We began with a nanobody modelled against the Ig-like V-type domain of human OX-2 membrane glycoprotein. All the structures and binding effects described here were predicted by computation, and none was measured.

The target sequence was: QVQVVTQDEREQLYTPASLKCSLQNAQEALIVTWQKKKAVSPENMVTFSENHGVVIQPAYKDKINITQLGLQNSTITFWNITLEDEGCYMCLFNTFGFGKISGTACLTVYV

The starting nanobody was: EVQLVESGGGLVQPGRSLTLSCAASGFTEGNYVDGWYRQAPGKQRELVAAIYQGRTKYADSVKGRFTISRDNAKNSIYLQMNSLRPEDTALYYCARYDVDDTDLDDEVWGQGTQVTVSS

Structure prediction before any mutation:
Amino acid sequence: QVQVVTQDEREQLYTPASLKCSLQNAQEALIVTWQKKKAVSPENMVTFSENHGVVIQPAYKDKINITQLGLQNSTITFWNITLEDEGCYMCLFNTFGFGKISGTACLTVYV
Amino acid sequence: EVQLVESGGGLVQPGRSLTLSCAASGFTEGNYVDGWYRQAPGKQRELVAAIYQGRTKYADSVKGRFTISRDNAKNSIYLQMNSLRPEDTALYYCARYDVDDTDLDDEVWGQGTQVTVSS
């Protein structure tokens, strides 16, 4: 059963790109985290919670932001994608009572 | 080194009460969701009750009968189960996860305590 709905995106180099995640089945999330998948371990990019708001990691501060704020639906936007941005990203929902639930959205960059 | 240990299960008659306890040890300061879950034979594990920063959540089947609470001084989470019914028979687990931790595998589970409600 799919708990997080995502959609892979294909976008042109040097344009904005957005990735979206939607938590299904009326589950309540307390925090959402976006991570870039890497060979060894995922790298945190940005989190959103009602208690702390949006917290962007320094390496991503001028590269991305959450453009759809929410704990059920979350969208991150890259302002100006490069080939290094190509890859898969994970949205992680820390829920109230149902553990941690994640989805994966992949960005393909064309020239 | 982190550990959750449940206690308080047993065999009880319908309509009686039990208190389950979950002792937490080895945990650092954190922003935790704590919960009680149960699994009856042949069924999937289900949420019974959860607590986070004083907010509580209950399965519909236990609302009004069960109460979750947390005692930070004793590092313990409790489930007060009143008006027990045979359908409450299950292995009860406590679990904990840190809302601020972004690792997928950071949930900690106890070993479970059996509750059996029968005549």
């Amino acid at each position: 059963q799919v708990q997080v709905v995502t959609q892979d995106e294909r976008e042109q180099l040097y344009t904005p790109a957005s990735l979206k995640c939607s938590l299904q089945n009326a589950q309540e999330a307390l925090i959402v985290t976006w991570q870039k998948k890497k060979a060894v371990s995922p790298e945190n990019m940005v989190t959103f919670s009602e208690n702390h708001g949006v917290v962007i990691q320094p390496a991503y501060k001028d590269k991305i932001n959450i453009t759809q704020l929410g704990l059920q639906n979350s969208t991150i936007t890259f302002w100006n994608i490069t080939l290094e941005d190509e890859g898969c990203y994970m949205c992680l929902f820390n829920t109230f009572g149902f553990g941690k639930i994640s989805g994966t959205a992949c960005l393909t960059v064309y020239v | 080194e982190v550990q959750l240990v449940e206690s308080g299960g047993g065999l009880v008659q319908p309509g009686r009460s039990l208190t389950l306890s979950c002792a937490a040890s080895g945990f650092t300061e954190g922003n935790y969701v704590d919960g009680w879950y149960r699994q009856a034979p042949g069924k999937q594990r289900e949420l019974v009750a959860a607590i986070y920063q004083g907010r509580t959540k209950y399965a519909d089947s236990v609302k009004g009968r069960f109460t979750i609470s947390r005692d930070n001084a004793k590092n313990s989470i409790y489930l007060q189960m009143n008006s027990l019914r045979p359908e409450d028979t299950a292995l009860y687990y406590c679990a904990r996860y840190d809302v601020d931790d972004t690792d997928l595998d950071d949930e900690v589970w106890g070993q479970g305590t059996q509750v059996t409600v029968s005549s």

Numbering ran sequentially along each chain rather than by an antibody convention. The nanobody gathered V33, A50, Y52, R55 and K57 around target F96, an aromatic loop residue, while R55 and K57 also formed salt bridges with target E28. Framework residues Y37 and L47 met the same loop, and binder Y97 hydrogen-bonded to the backbone of target T95, G97 and G99. From there CDR3 stretched across the target's strands, bonding to Q35, N44, N94 and K100 and covering M90 and L92.

Each step altered the parent sequence, meaning the best design up to that point.

## Step 1: A50L, Y97Q, D101S

With A50L, Y97Q and D101S, predicted affinity fell. Glutamine lay against target G99 and K100 but lacked tyrosine's hydrogen bonds to the backbone. L50 reached target G97, while binder Y37 and L47 lost contacts with that loop. These losses may have outweighed the new bonds from S101, and the parent sequence stayed.

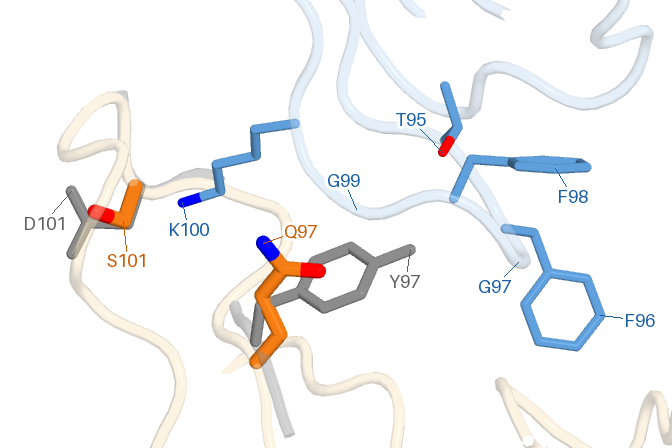
Y97Q and D101S, with old side chains in gray, new ones in orange and target T95 through K100 in blue. Each close-up shows one of several predicted models, with close polar atoms joined by dashes; the discussion ignores those that don't recur across predictions.

## Step 2: R55Y, Y97F

The pair R55Y and Y97F scored far below the parent sequence. No reliable binding arrangement emerged, so we could only reason from chemistry. Tyrosine lacked the charge that R55 had offered target E28, and phenylalanine lacked the hydroxyl that suited Y97 to the target backbone.

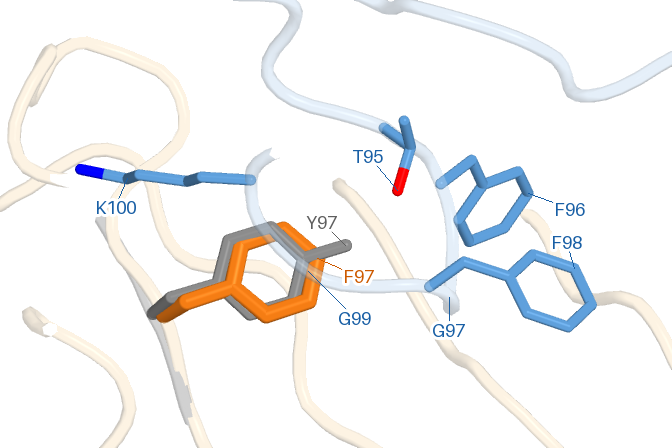
Y97F laid onto the earlier design's pose, beside target T95 through K100.

## Step 3: Q53L, Y97H, D98G

Together, Q53L, Y97H and D98G were disfavored by the calculation. Histidine only grazed target T95 and G99, and G98 lost the backbone bond to target K100. Binder V99 and D101 lost backbone bonds too, perhaps because glycine loosened CDR3. Position 53 remained at the fringe of the interface.

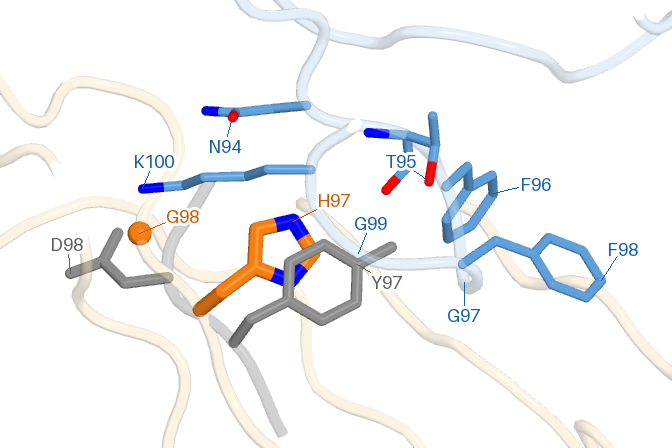
Y97H and D98G with target N94 through K100.

## Step 4: K57W, Y97N

Substituting K57W and Y97N made predicted affinity fall sharply, and the nanobody could not be placed with confidence. K57 had paired with target E28 and bonded to the backbone of target F96. Bulky, neutral tryptophan probably could not do both jobs, and asparagine may have been too short to replace Y97.

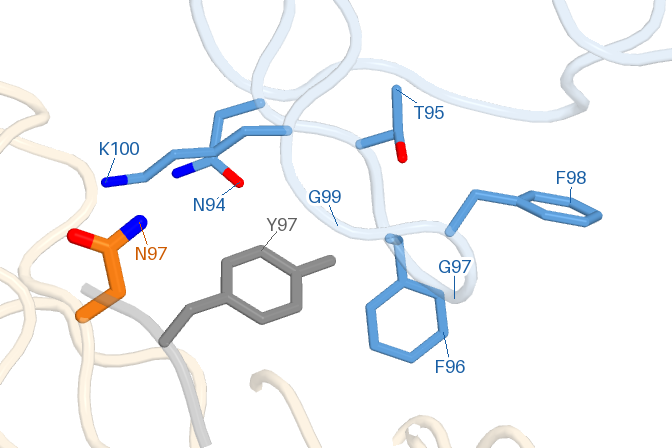
Y97N with target N94 through K100.

## Step 5: Y52W, D100Y, T102S

With Y52W, D100Y and T102S, predicted affinity rose, and all three entered the parent sequence. Binder D100 had lacked a steady partner, whereas Y100 rested against target I31 and H52. W52 kept the contacts with target L30 and F96. Binder S102 gave up threonine's packing but added a hydrogen bond to target Q35. The new aromatic contact was a plausible contributor, though no substitution was tested alone.

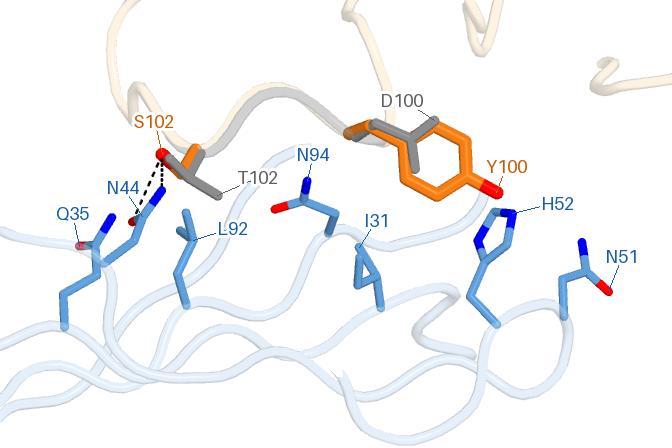
T102S and D100Y among target residues including I31, Q35, N44 and H52.

## Step 6: Q53E, Y100D, S102T

The combination Q53E, Y100D and S102T was inferior by the score and was dropped. Aspartate merely brushed target I31, where tyrosine had covered both I31 and H52. T102 exchanged some hydrogen bonding for packing, and E53 stayed peripheral. This fitted a useful role for the ring at binder position 100, without isolating it.

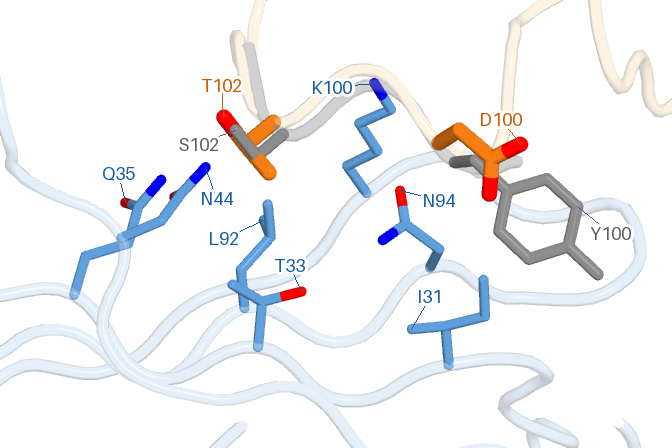
S102T and Y100D near target I31, T33, Q35, N44 and L92.

## Step 7: D101S, L104E

D101S with L104E scored above the parent sequence, and both were carried forward. S101 preserved the backbone bonds to target N94 and K100. E104 still leaned on target L92 and added a hydrogen bond to target S102, although it left target K100 and the binder's own S102 lost a bond to target Q35. Glutamate seemed to suit this mixed surface, offering a nonpolar stem and a polar tip.

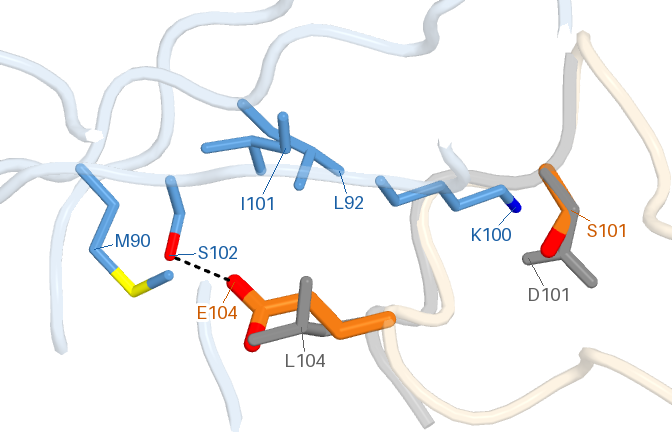
L104E and D101S near target M90, L92, K100 and S102.

## Step 8: Y97M, E107I

The substitutions Y97M and E107I were favored by the calculation and joined the parent sequence. Methionine surrendered tyrosine's hydrogen bonds and instead fitted against target N94, G99 and K100. I107 settled onto target G99, which glutamate had hardly reached, and binder E104 gained contact with target M90.

So the tyrosine's bonds were dispensable in this setting. Better packing may have paid for their loss, and for contacts lost at binder Y37 and D98.

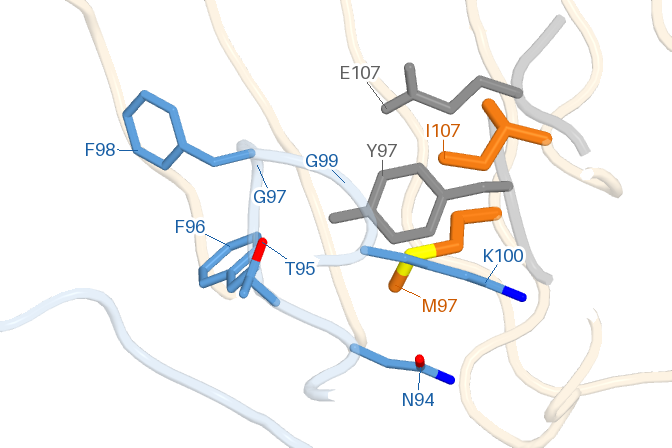
Y97M and E107I with target N94 through K100.

## Step 9: V33L, S101E

After V33L and S101E, predicted affinity fell steeply. E101 retained its backbone bonds, while L33 reached beyond target F96 to F98. Meanwhile binder K57 lost its salt bridge to target E28 and its bond to the F96 backbone. The larger leucine may have disturbed how the target loop was seated, though the added charge could also have mattered.

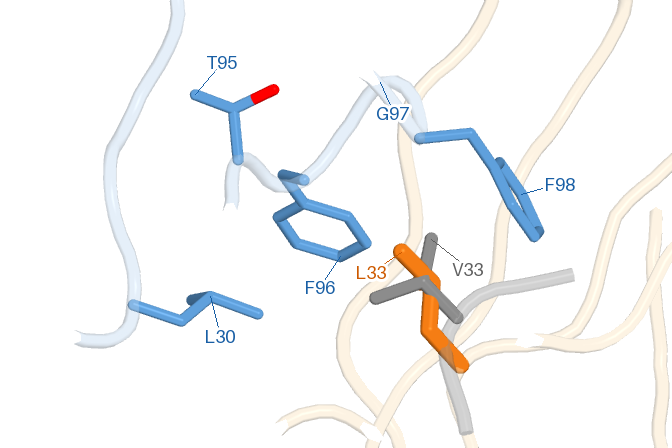
V33L beside target L30 and T95 through F98.

## Step 10: R55Y, V99L

R55Y combined with V99L was strongly disfavored by the calculation. There was no trustworthy pose from which to read new contacts. Position 55 again lost the charge that complemented target E28, and leucine may have fitted poorly where V99 had met target L30.

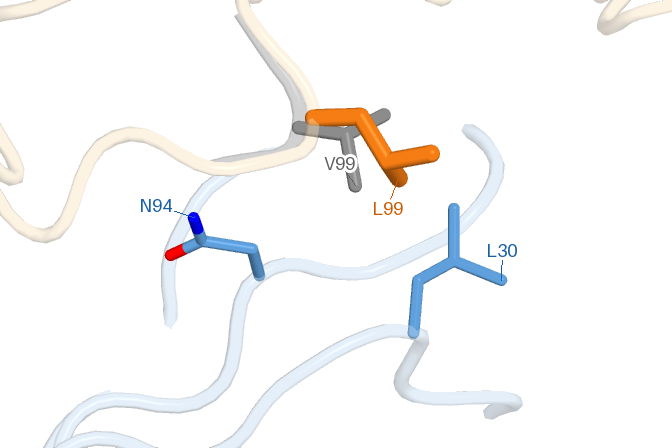
V99L laid onto the earlier design's pose, with target L30 and N94.

## Step 11: V33L, A50M, I107Q

The variant carrying V33L, A50M and I107Q scored far below the parent sequence, and its placement was uncertain. Binder V33 and A50 had both touched target F96, so enlarging them together plausibly left too little room for that ring. Glutamine also put a polar group where I107 had covered target G99.

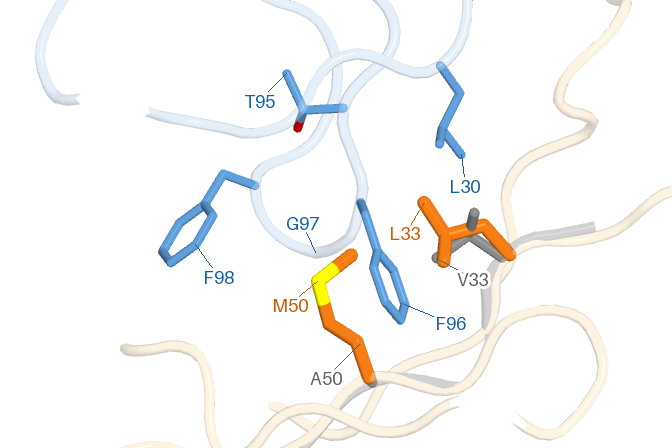
V33L and A50M laid onto the earlier design's pose, with target L30 and T95 through F98.

## Step 12: A50F, D98S, Y100S

A50F, D98S and Y100S gave a design that was far inferior by the score. The nanobody shifted: F50 met target L30 and F96, while binder W52 left F96 and binder L47 left target G97 and F98. Neither serine found a lasting partner. Crowding at position 50 and removal of the Y100 ring could both have contributed.

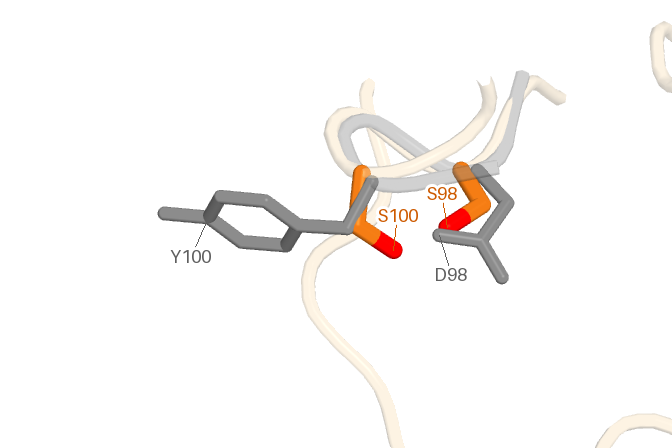
Y100S and D98S, with the old binder laid onto the new pose and no target residue close enough to draw.

## Step 13: D98Q, S102T

D98Q and S102T left predicted affinity about level, so the parent sequence was retained. Position 98 made little contact either way. T102 kept the hydrogen bonds to target Q35 and N44 and added packing against T33 and N44, while binder E104 lost touch with target L92. Either small hydroxyl side chain appeared acceptable here.

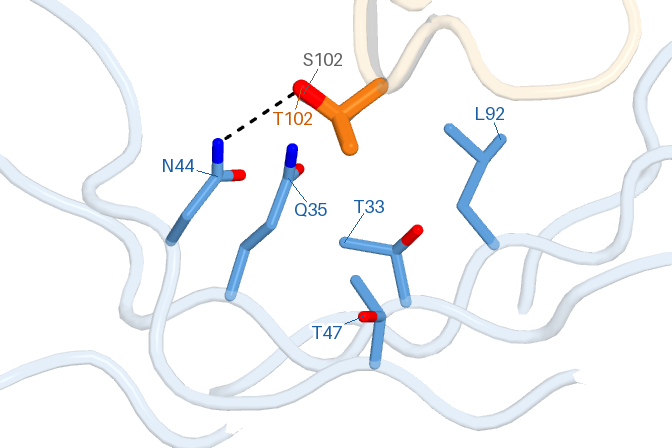
S102T with target T33, Q35, N44, T47 and L92.

## Step 14: M97Y, S101D, E104L

Restoring starting residues through M97Y, S101D and E104L made predicted affinity fall a long way. Tyrosine recovered its bonds to the target backbone, and leucine packed broadly but could not hydrogen-bond to target S102. Elsewhere, binder K57 lost its salt bridge, Y100 its bond to target N51, and I107 its contact with target G99. The local gains apparently came at a cost across the interface.

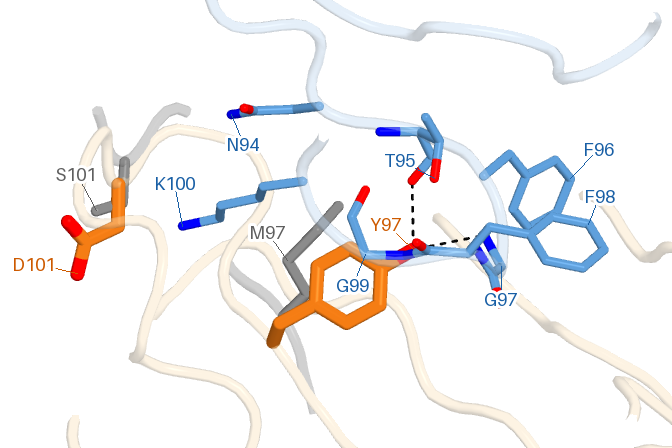
M97Y and S101D with target N94 through K100.

## Step 15: A50I, I107L

The calculation heavily disfavored A50I with I107L and yielded no dependable pose. Branched isoleucine may have crowded target F96, in keeping with the poorer result of every variant that enlarged A50. Each of those carried other substitutions, however, and here leucine might also have spoiled the fit against target G99.

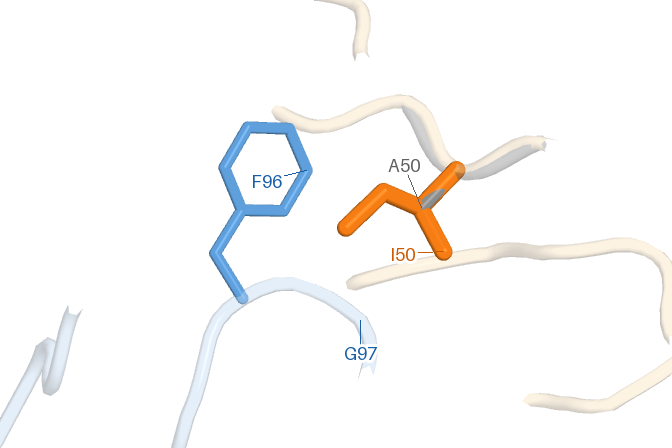
A50I laid onto the earlier design's pose, beside target F96 and G97.

## Step 16: V99K, S102Y

With V99K and S102Y, the design scored far below the parent sequence. K99 traded packing against target L30 for bonds to the backbone of target T95 and G97. Y102 covered target T33, N44 and L92 but lost serine's hydrogen bonds. The pose moved and binder V33 left target F96, suggesting that the original arrangement could not accommodate this larger pair.

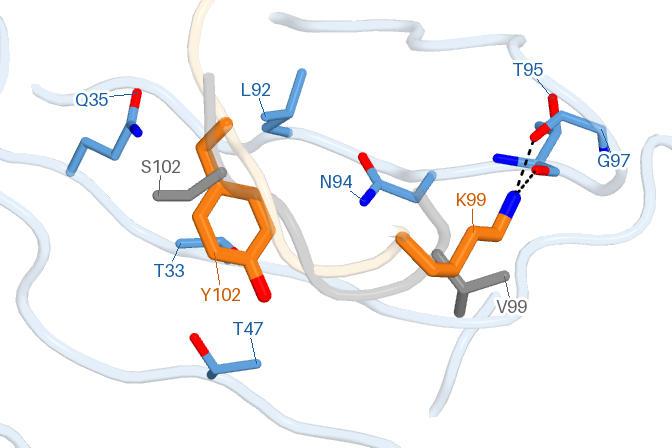
S102Y and V99K among target residues including T33, Q35, L92, T95 and G97.

## The resulting design

The best design came from step 8 and scored far above the start. It carried Y52W, Y97M, D100Y, D101S, T102S, L104E and E107I, and its interface was predicted with confidence.

Its sequence was: EVQLVESGGGLVQPGRSLTLSCAASGFTEGNYVDGWYRQAPGKQRELVAAIWQGRTKYADSVKGRFTISRDNAKNSIYLQMNSLRPEDTALYYCARMDVYSSDEDDIVWGQGTQVTVSS

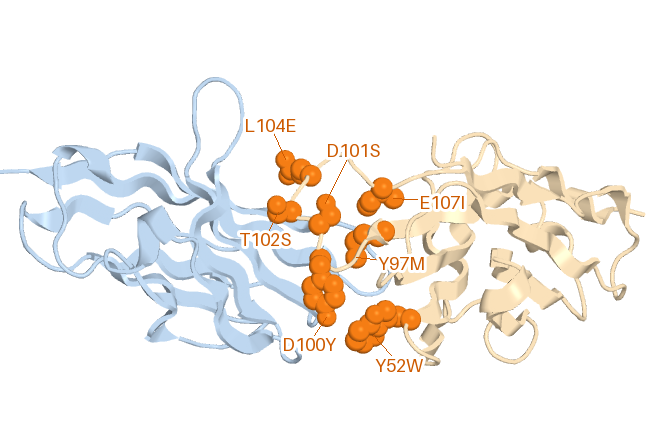
The whole final complex, with the target pale blue, the binder pale orange and side chains that differ from the start as orange spheres.

So what did this target want? The predictions favored a snug enclosure for target F96, with small side chains at binder positions 33 and 50, an aromatic at 52, and positive charges at 55 and 57 facing target E28. Framework Y37 and L47 supported the same loop.

Along CDR3, they favored nonpolar M97 and I107 over target G99, compact V99 against target L30, and a tyrosine at 100 against target I31 and H52. Serine at binder 101, serine or threonine at 102, and glutamate at 104 suited the strands, where target K100 was held by backbone bonds and a salt bridge from binder D106.

These preferences were inferred from grouped substitutions. Within that limit, the predictions argued against adding bulk at binder positions 33, 50, 99 or 102 (beyond threonine), removing the charges at 55 and 57, or giving up the ring at 100.